Interviewer: The target is a CARDB domain-containing protein from Thermaceae, possibly just one domain of it: MRILHVCTGVMLMATSGLALQSPYHLKVLSWSCQLSPRDAWVRGTVRNIGDRPLQDVRASARVLGRGLRVATNSAPIRARILRPGETASFSVRVPTYFDSKRRCELGFRNPALIQIASLIPDPR

The starting design is an 83-residue minibinder: EIRLDIRNDDDIDRFVASLQRHGALRNKKNGTLRRFKRYIRRHLRDYGTEGVPADEFLRRIRRRLRRIGIDRDAIRAAIRALA

Modelled complex:
């Protein structure tokens, strides 16, 4: 008596048209925020995951402290033109005036100061 | 949704210059542009630490823009083109 063991655990994940086309133009591969008494340094790498070259992208950083204290700065990424699939580093120094720093936030903007939709993981 | 990432006076100046290059602020005098920059500064302060939704920003200052003769629809179109 032969028992045929059919184990079918294949889950087919249906993808939508939105899953095939990301609304995001940038993906941060990794980043960190190094806090010190006078400032914070936000550093990392970012990739163009869109279909168009991006010119003069700036990384924007925020440092949040106790009591709604906020410090911000920005710096250009290390590429004047970031083409689809390309990666560039960034380093943003955020001078602060407060000691109780809680967290950092990261974003990207174009030369017209409009946010660039970005996938940003938690910092290392 | 289009969000503005404007944090300081240099950013405000660059934003207004970008709108001017796109023709949204044609023939506006320096006094009018100074008032517009002040409105930007005041309202961005009120939205906290994230980028400001562009349509909400324009909606909240619509009366002030009308008072100083700035076409809100032209600004919206310029923002969409620049995004």
């Amino acid at each position: 008596m032969r028992i045929l063991h059919v184990c079918t655990g294949v889950m087919l994940m249906a993808t939508s048209g939105l899953a095939l086309q990301s609304p995001y133009h940038l993906k941060v591969l990794s980043w960190s925020c190094q806090l010190s008494p006078r400032d914070a340094w936000v550093r990392g790498t970012v990739r163009n995951i869109g279909d168009r070259p991006l010119q003069d992208v700036r990384a924007s950083a925020r440092v949040l402290g106790r009591g709604l204290r906020v410090a911000t700065n920005s710096a250009p990424i290390r590429a004047r033109i970031l083409r689809p699939g390309e990666t560039a580093s960034f380093s943003v120094r955020v001078p602060t005036y407060f000691d109780s720093k809680r967290r950092c936030e990261l974003g990207f903007r174009n030369p017209a100061l409009i946010q660039i939709a970005s996938l940003i993981p938690d910092p290392r | 949704e289009i969000r503005l990432d404007i944090r300081n006076d240099d950013d405000i100046d660059r934003f207004v210059a970008s709108l001017q290059r796109h023709g949204a602020l044609r023939n506006k005098k320096n006094g009018t542009l100074r008032r517009f920059k002040r409105y930007i500064r005041r309202h961005l302060r009120d939205y906290g630490t994230e980028g400001v939704p562009a349509d909400e920003f324009l909606r909240r200052i619509r009366r002030r823009l009308r008072r100083i003769g700035i076409d809100r629809d032209a600004i919206r179109a310029a923002i969409r083109a620049l995004a």

Where do they meet?

Designer: The target offers a strand surface bearing Arg58, Ser60, Arg62, Thr72 and Arg109, then a largely nonpolar loop from Asn110 to Gln115. The binder's opening loop makes backbone hydrogen bonds with target Leu113 and Gln115, while its first helix, a middle loop and its C-terminus add contacts. Every structure and binding effect here is computed, and none is measured.

Interviewer: The first mutant is R7D. What does that replace?

Designer: Binder Arg7 lies against target Thr72 and Arg62, despite sharing the latter's charge. The mutant ranks far worse than the start, and the model cannot place it reliably. Aspartate looks complementary to Arg62, but the long arginine may supply packing that a short side chain cannot.

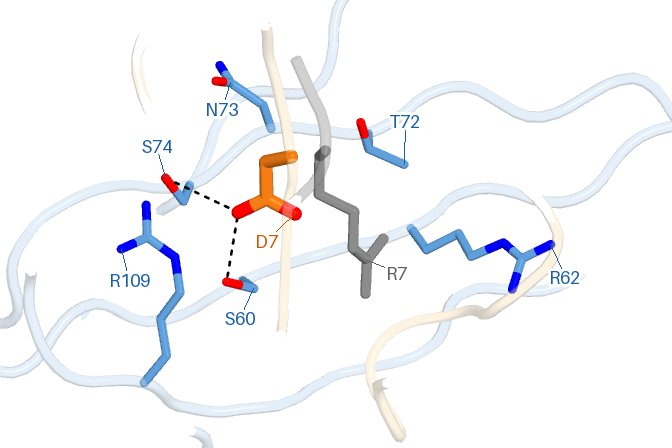
R7D near target Ser60, Arg62 and Thr72, with the old side chain gray, the new one orange and target residues blue. Only one of the repeated predictions is pictured each time, with dashes for its possible hydrogen bonds; the discussion ignores those that don't recur across predictions.

Interviewer: What about D5M with R72A?

Designer: Binder Asp5 hydrogen-bonds to target Ser60 and contacts Arg109, Leu113 and Gln115; binder Arg72, in helix 4, has no steady partner on the target. The pair scores above the start and becomes the current lead. Met5 gives up the Ser60 bond but keeps the rest, and binder Thr49 gains contact with target Glu105, Leu106 and Gly107. Methionine may pack more comfortably here, though neither substitution can be credited alone.

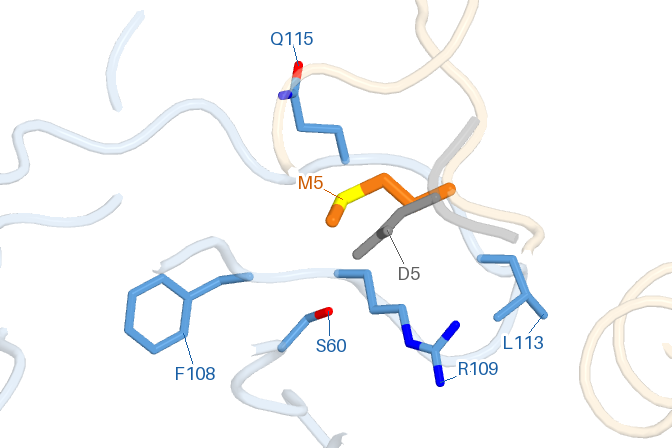
D5M among target Ser60, Arg109, Leu113 and Gln115.

Interviewer: And adding I6A and S18P to that?

Designer: Binder Ile6 rests on target Leu113, and binder Ser18, in helix 1, on target Ala112. This is a far poorer predicted binder than the current lead, with no dependable placement. Alanine removes nonpolar bulk and proline can disrupt a helix, so either could be responsible.

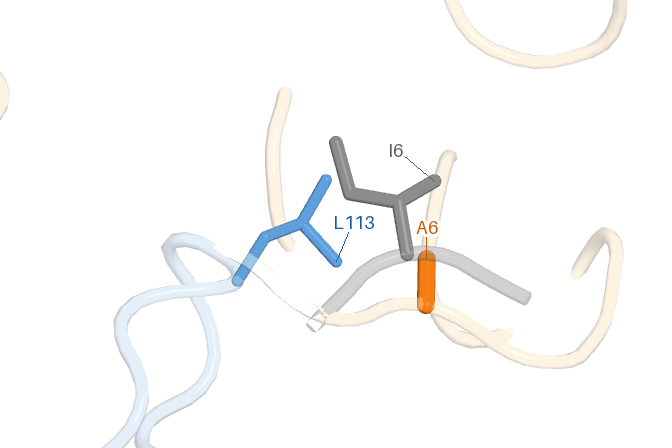
I6A beside target Leu113.

Interviewer: How does D11E fare?

Designer: Binder Asp11, in helix 1, forms a salt bridge with target Arg109 and touches Leu113. The mutant ranks worse. Glutamate keeps both interactions, so the contacts do not explain the drop.

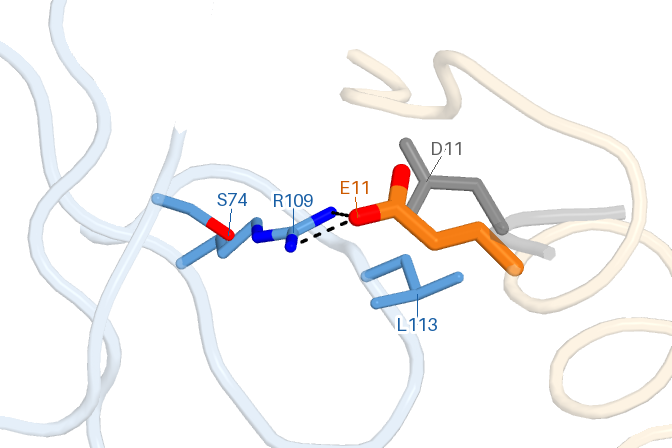
D11E with target Ser74, Arg109 and Leu113.

Interviewer: What happens with Y47E?

Designer: Tyr47, in the binder's second helix, only grazes target Arg62. The mutant scores far below the current lead. Glutamate grazes that arginine too, leaving no clear explanation at the interface. Perhaps the aromatic ring supports the binder's own fold.

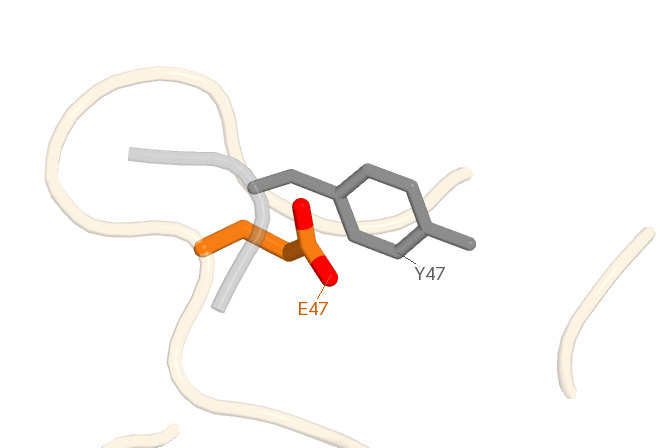
Y47E, with no target residue near enough to show.

Interviewer: And F15Y?

Designer: Binder Phe15, in helix 1, lightly brushes target Ala112 and Leu113. By the model, the mutant is far less likely to bind. Its position on the target is uncertain, possibly because the added hydroxyl is hard to accommodate in nonpolar surroundings.

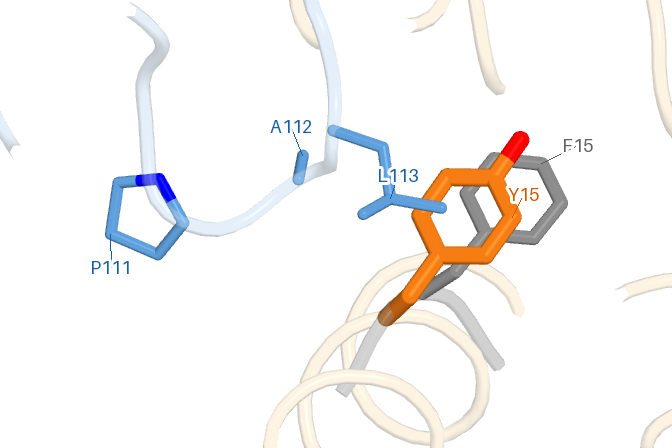
F15Y next to target Pro111, Ala112 and Leu113.

Interviewer: What does I6F do?

Designer: It replaces the binder isoleucine resting on target Leu113, this time with no accompanying substitution. The mutant ranks far worse, and no convincing complex emerges. Both side chains are hydrophobic, which suggests that isoleucine's size and branched shape matter too.

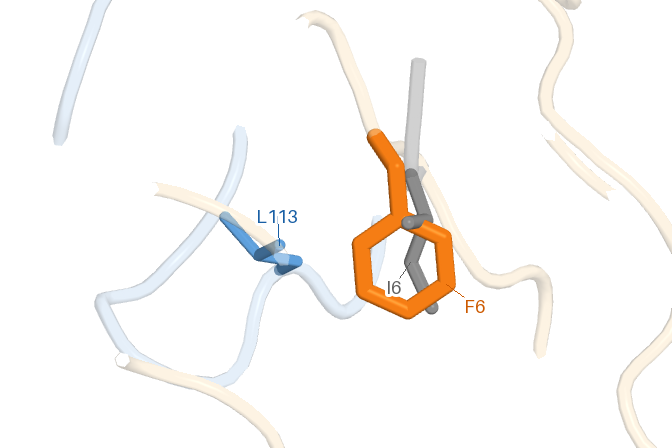
I6F beside target Leu113.

Interviewer: How about Y47H together with E50I?

Designer: Binder Tyr47 skims target Arg62, while Glu50, in the binder's middle loop, has a backbone hydrogen bond with target Gln115. The pair scores below the current lead. Neither new residue holds a steady contact, and binder Thr49 loses its packing against target Glu105 through Gly107. The middle loop probably sits differently, through either substitution or both.

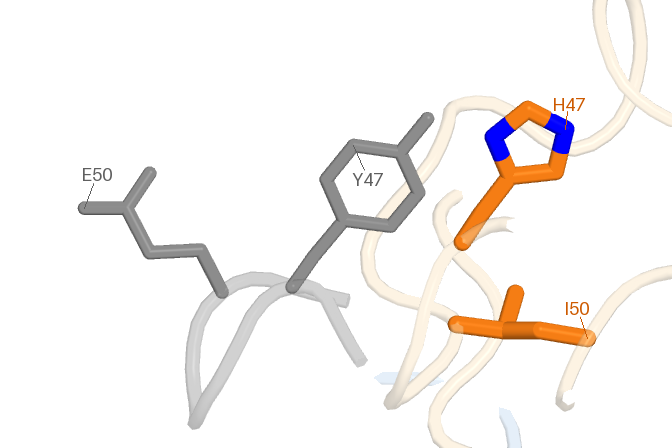
E50I and Y47H, with the old binder overlaid on the new pose and no target residue near enough to show.

Interviewer: What about M5L?

Designer: Binder Met5 lies against target Arg109 and Gln115 and pairs its backbone with Leu113. Leucine makes a far poorer predicted binder, which the model cannot seat with confidence. Its branched, bulky tip may fit badly where flexible methionine and the smaller aspartate are both accommodated.

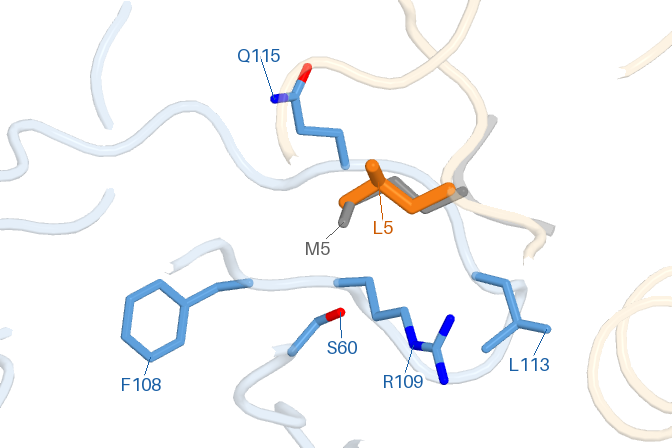
M5L among target Ser60, Arg109, Leu113 and Gln115.

Interviewer: And R3N with A83Q, at opposite ends of the binder?

Designer: Arg3 meets target Gln115 through both packing and a backbone hydrogen bond, and Ala83 touches target Ile114. This mutant ranks far worse and has no reliable bound arrangement. Shortening residue 3 could cost packing, or polar glutamine could suit Ile114 poorly; the two effects cannot be separated.

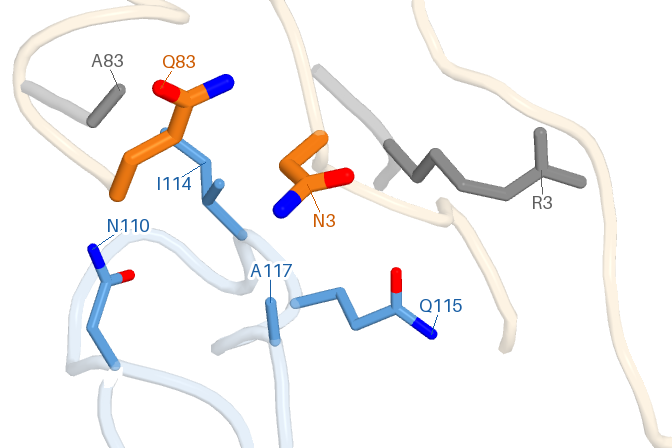
R3N and A83Q overlaid on the earlier design's pose, near target Asn110, Ile114 and Gln115.

Interviewer: How does F15R compare?

Designer: It removes the binder ring that brushes target Ala112 and Leu113. The result scores far below the current lead, with no trustworthy contacts to read. Taken with tyrosine, arginine suggests that this spot tolerates polar groups poorly.

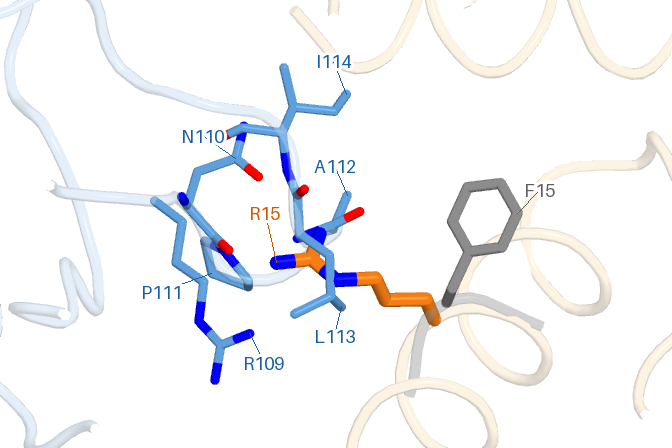
F15R overlaid on the earlier design's pose, beside target Arg109 through Ile114.

Interviewer: What about its neighbor, with R14E?

Designer: Binder Arg14 sits close to two positive target residues, Arg58 and Arg109. The mutant ranks better and takes over as the current lead. Glu14 forms a salt bridge with target Arg109 and leans on Leu113. Reversing the charge probably turns repulsion into attraction, while the carbon stem of glutamate can still lie against a nonpolar surface.

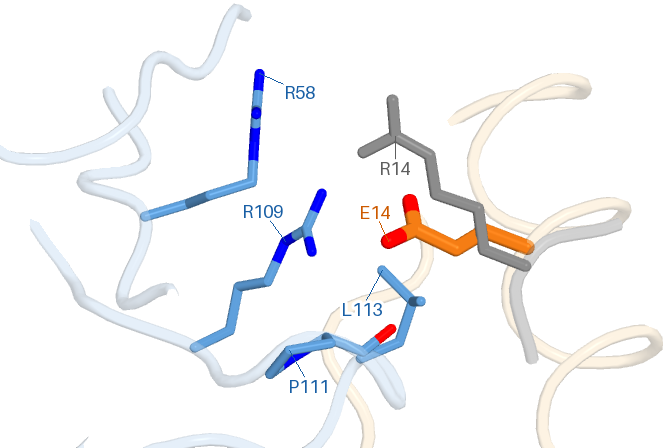
R14E with target Arg58, Arg109, Pro111 and Leu113.

Interviewer: From there, what does A83L do?

Designer: Ala83, the binder's terminal residue, sits against target Ile114. With leucine, the design is far less likely to bind, by the model. The Ile114 contact survives, but binder Met5 loses contact with target Gly107, and binder Asp11 loses its salt bridge to target Arg109. Extra bulk at one edge may shift the binder enough to disturb contacts elsewhere.

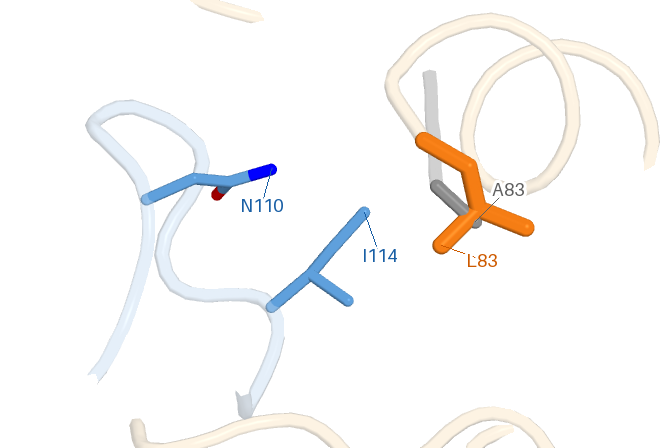
A83L near target Asn110 and Ile114.

Interviewer: And E14F?

Designer: Binder Glu14 pairs with target Arg109 and touches Leu113. Phenylalanine scores far below it and leaves the placement unresolved. A ring cannot replace the salt bridge and may also crowd the target loop.

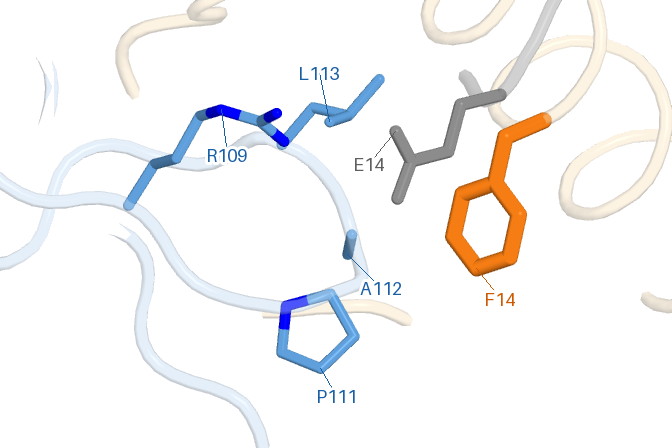
E14F beside target Arg109, Pro111, Ala112 and Leu113.

Interviewer: What happens with D46E?

Designer: In the current lead, Asp46 of helix 2 makes a salt bridge with target Arg62. The mutant ranks far worse. Glu46 has no steady target contact despite carrying the same charge, so the pairing seems to depend on side-chain length.

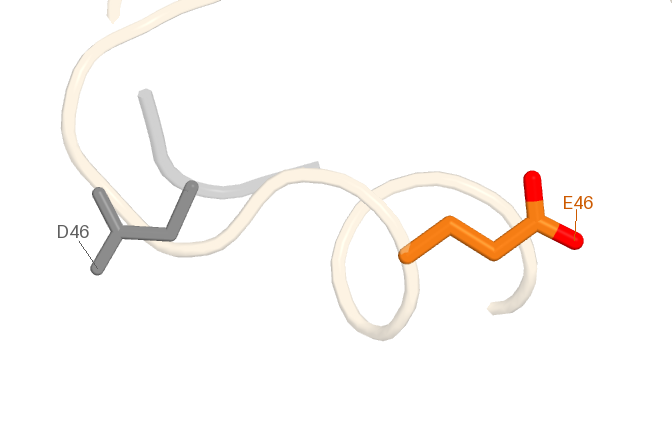
D46E, with the old binder overlaid on the new pose and no target residue near enough to show.

Interviewer: How does D11E fare now that the binder carries Glu14?

Designer: Binder Asp11 still contacts target Arg109 and Leu113, now sharing both with Glu14. This time the mutant is a far poorer predicted binder. Again the salt bridge and packing remain, so they offer no explanation, but aspartate is preferred in both backgrounds.

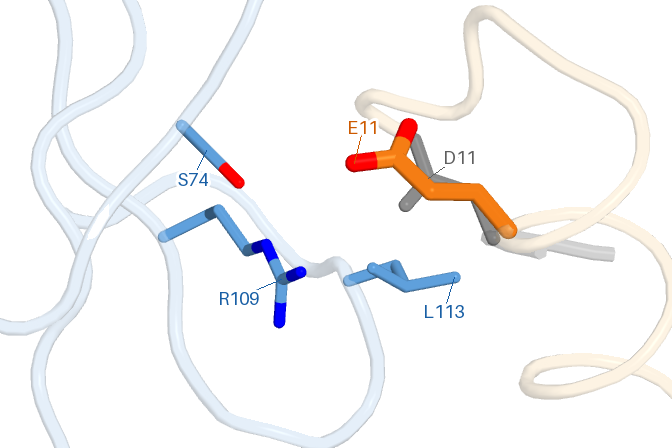
D11E near target Ser74, Arg109 and Leu113.

Interviewer: What about R3F with T49M?

Designer: Binder Arg3 pairs its backbone with target Gln115. Binder Thr49 lies against target Glu105 and Leu106 and has its own backbone hydrogen bond with Gln115. The mutant scores far below the current lead and cannot be placed with confidence. Either hydrophobic replacement might upset the arrangement around Gln115.

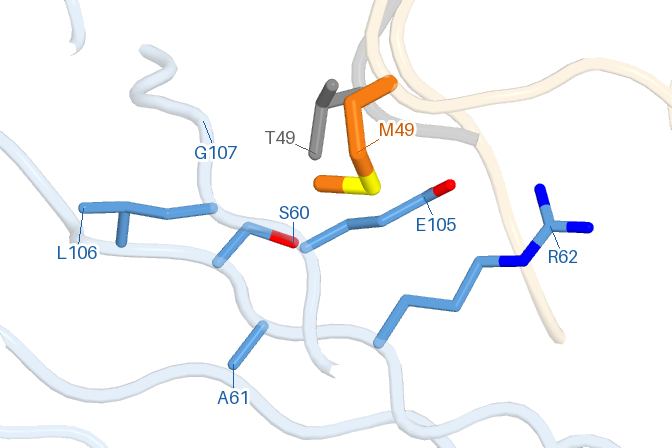
T49M with target Ser60, Arg62, Glu105, Leu106 and Gly107.

Interviewer: And G51P?

Designer: Gly51, in the binder's middle loop, makes only glancing contact with target Gln115. The mutant ranks far better and becomes the current lead. Pro51 settles against Gln115, and other contacts appear: binder Ile2 meets target Ile114, binder Asn8 hydrogen-bonds to target Thr72, and binder Glu14 reaches target Pro111. Proline adds a packing surface and restricts the backbone, so it may hold the loop in a shape that suits the wider interface.

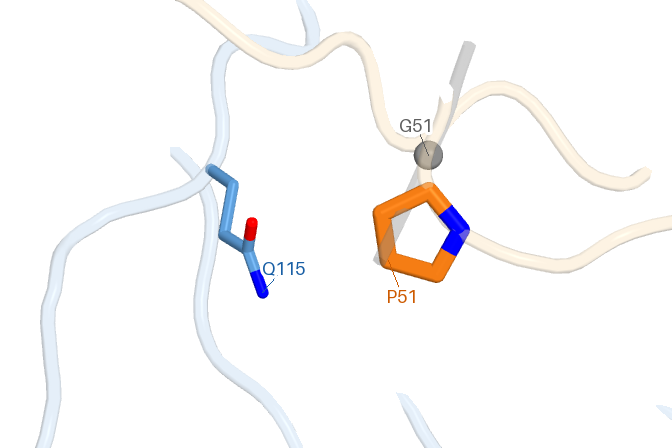
G51P beside target Gln115.

Interviewer: Which design comes out best overall?

Designer: The one carrying D5M, R14E, G51P and R72A. It ranks far better than the start, and its interface is predicted with confidence: EIRLMIRNDDDIDEFVASLQRHGALRNKKNGTLRRFKRYIRRHLRDYGTEPVPADEFLRRIRRRLRRIGIDADAIRAAIRALA

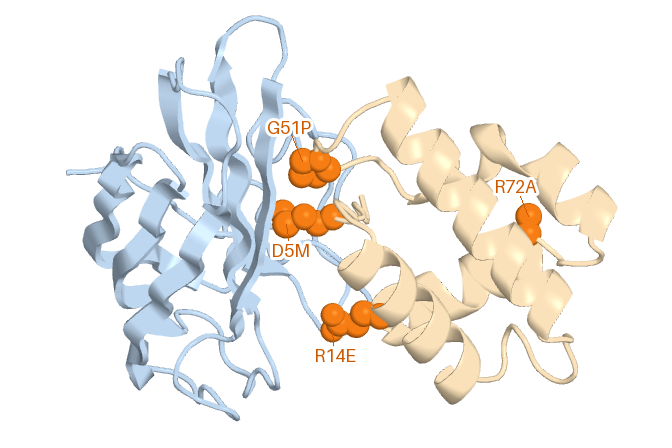
The final complex, with the target pale blue, the binder pale orange and side chains that differ from the start as orange spheres.

Interviewer: So what does this target want from a binder?

Designer: The predictions favor an opening loop whose backbone, at positions 3 and 5, pairs with target Gln115 and Leu113, with methionine preferred over leucine at 5. They favor closely fitted nonpolar cover for the target loop: binder Ile6 and Phe15 on Leu113, and a small Ala83 on Ile114, which binder Ile2 and Ile79 also touch.

For target Arg109, they favor acids of particular lengths, aspartate at binder position 11 alongside glutamate at 14. Around the binder's middle loop, they favor keeping Asp46 and Tyr47 and placing proline at 51, against target Gln115. In the final model, target Arg62 takes a hydrogen bond from binder Thr49 and a salt bridge from binder Glu50.

They disfavor polar groups at binder position 15, an aromatic ring at 6 or 14, extra bulk at 83, and lengthening the aspartate at 11 or 46. Nor does every target arginine call for an acid nearby: at binder position 7, the predictions strongly prefer arginine to aspartate, even beside target Arg62.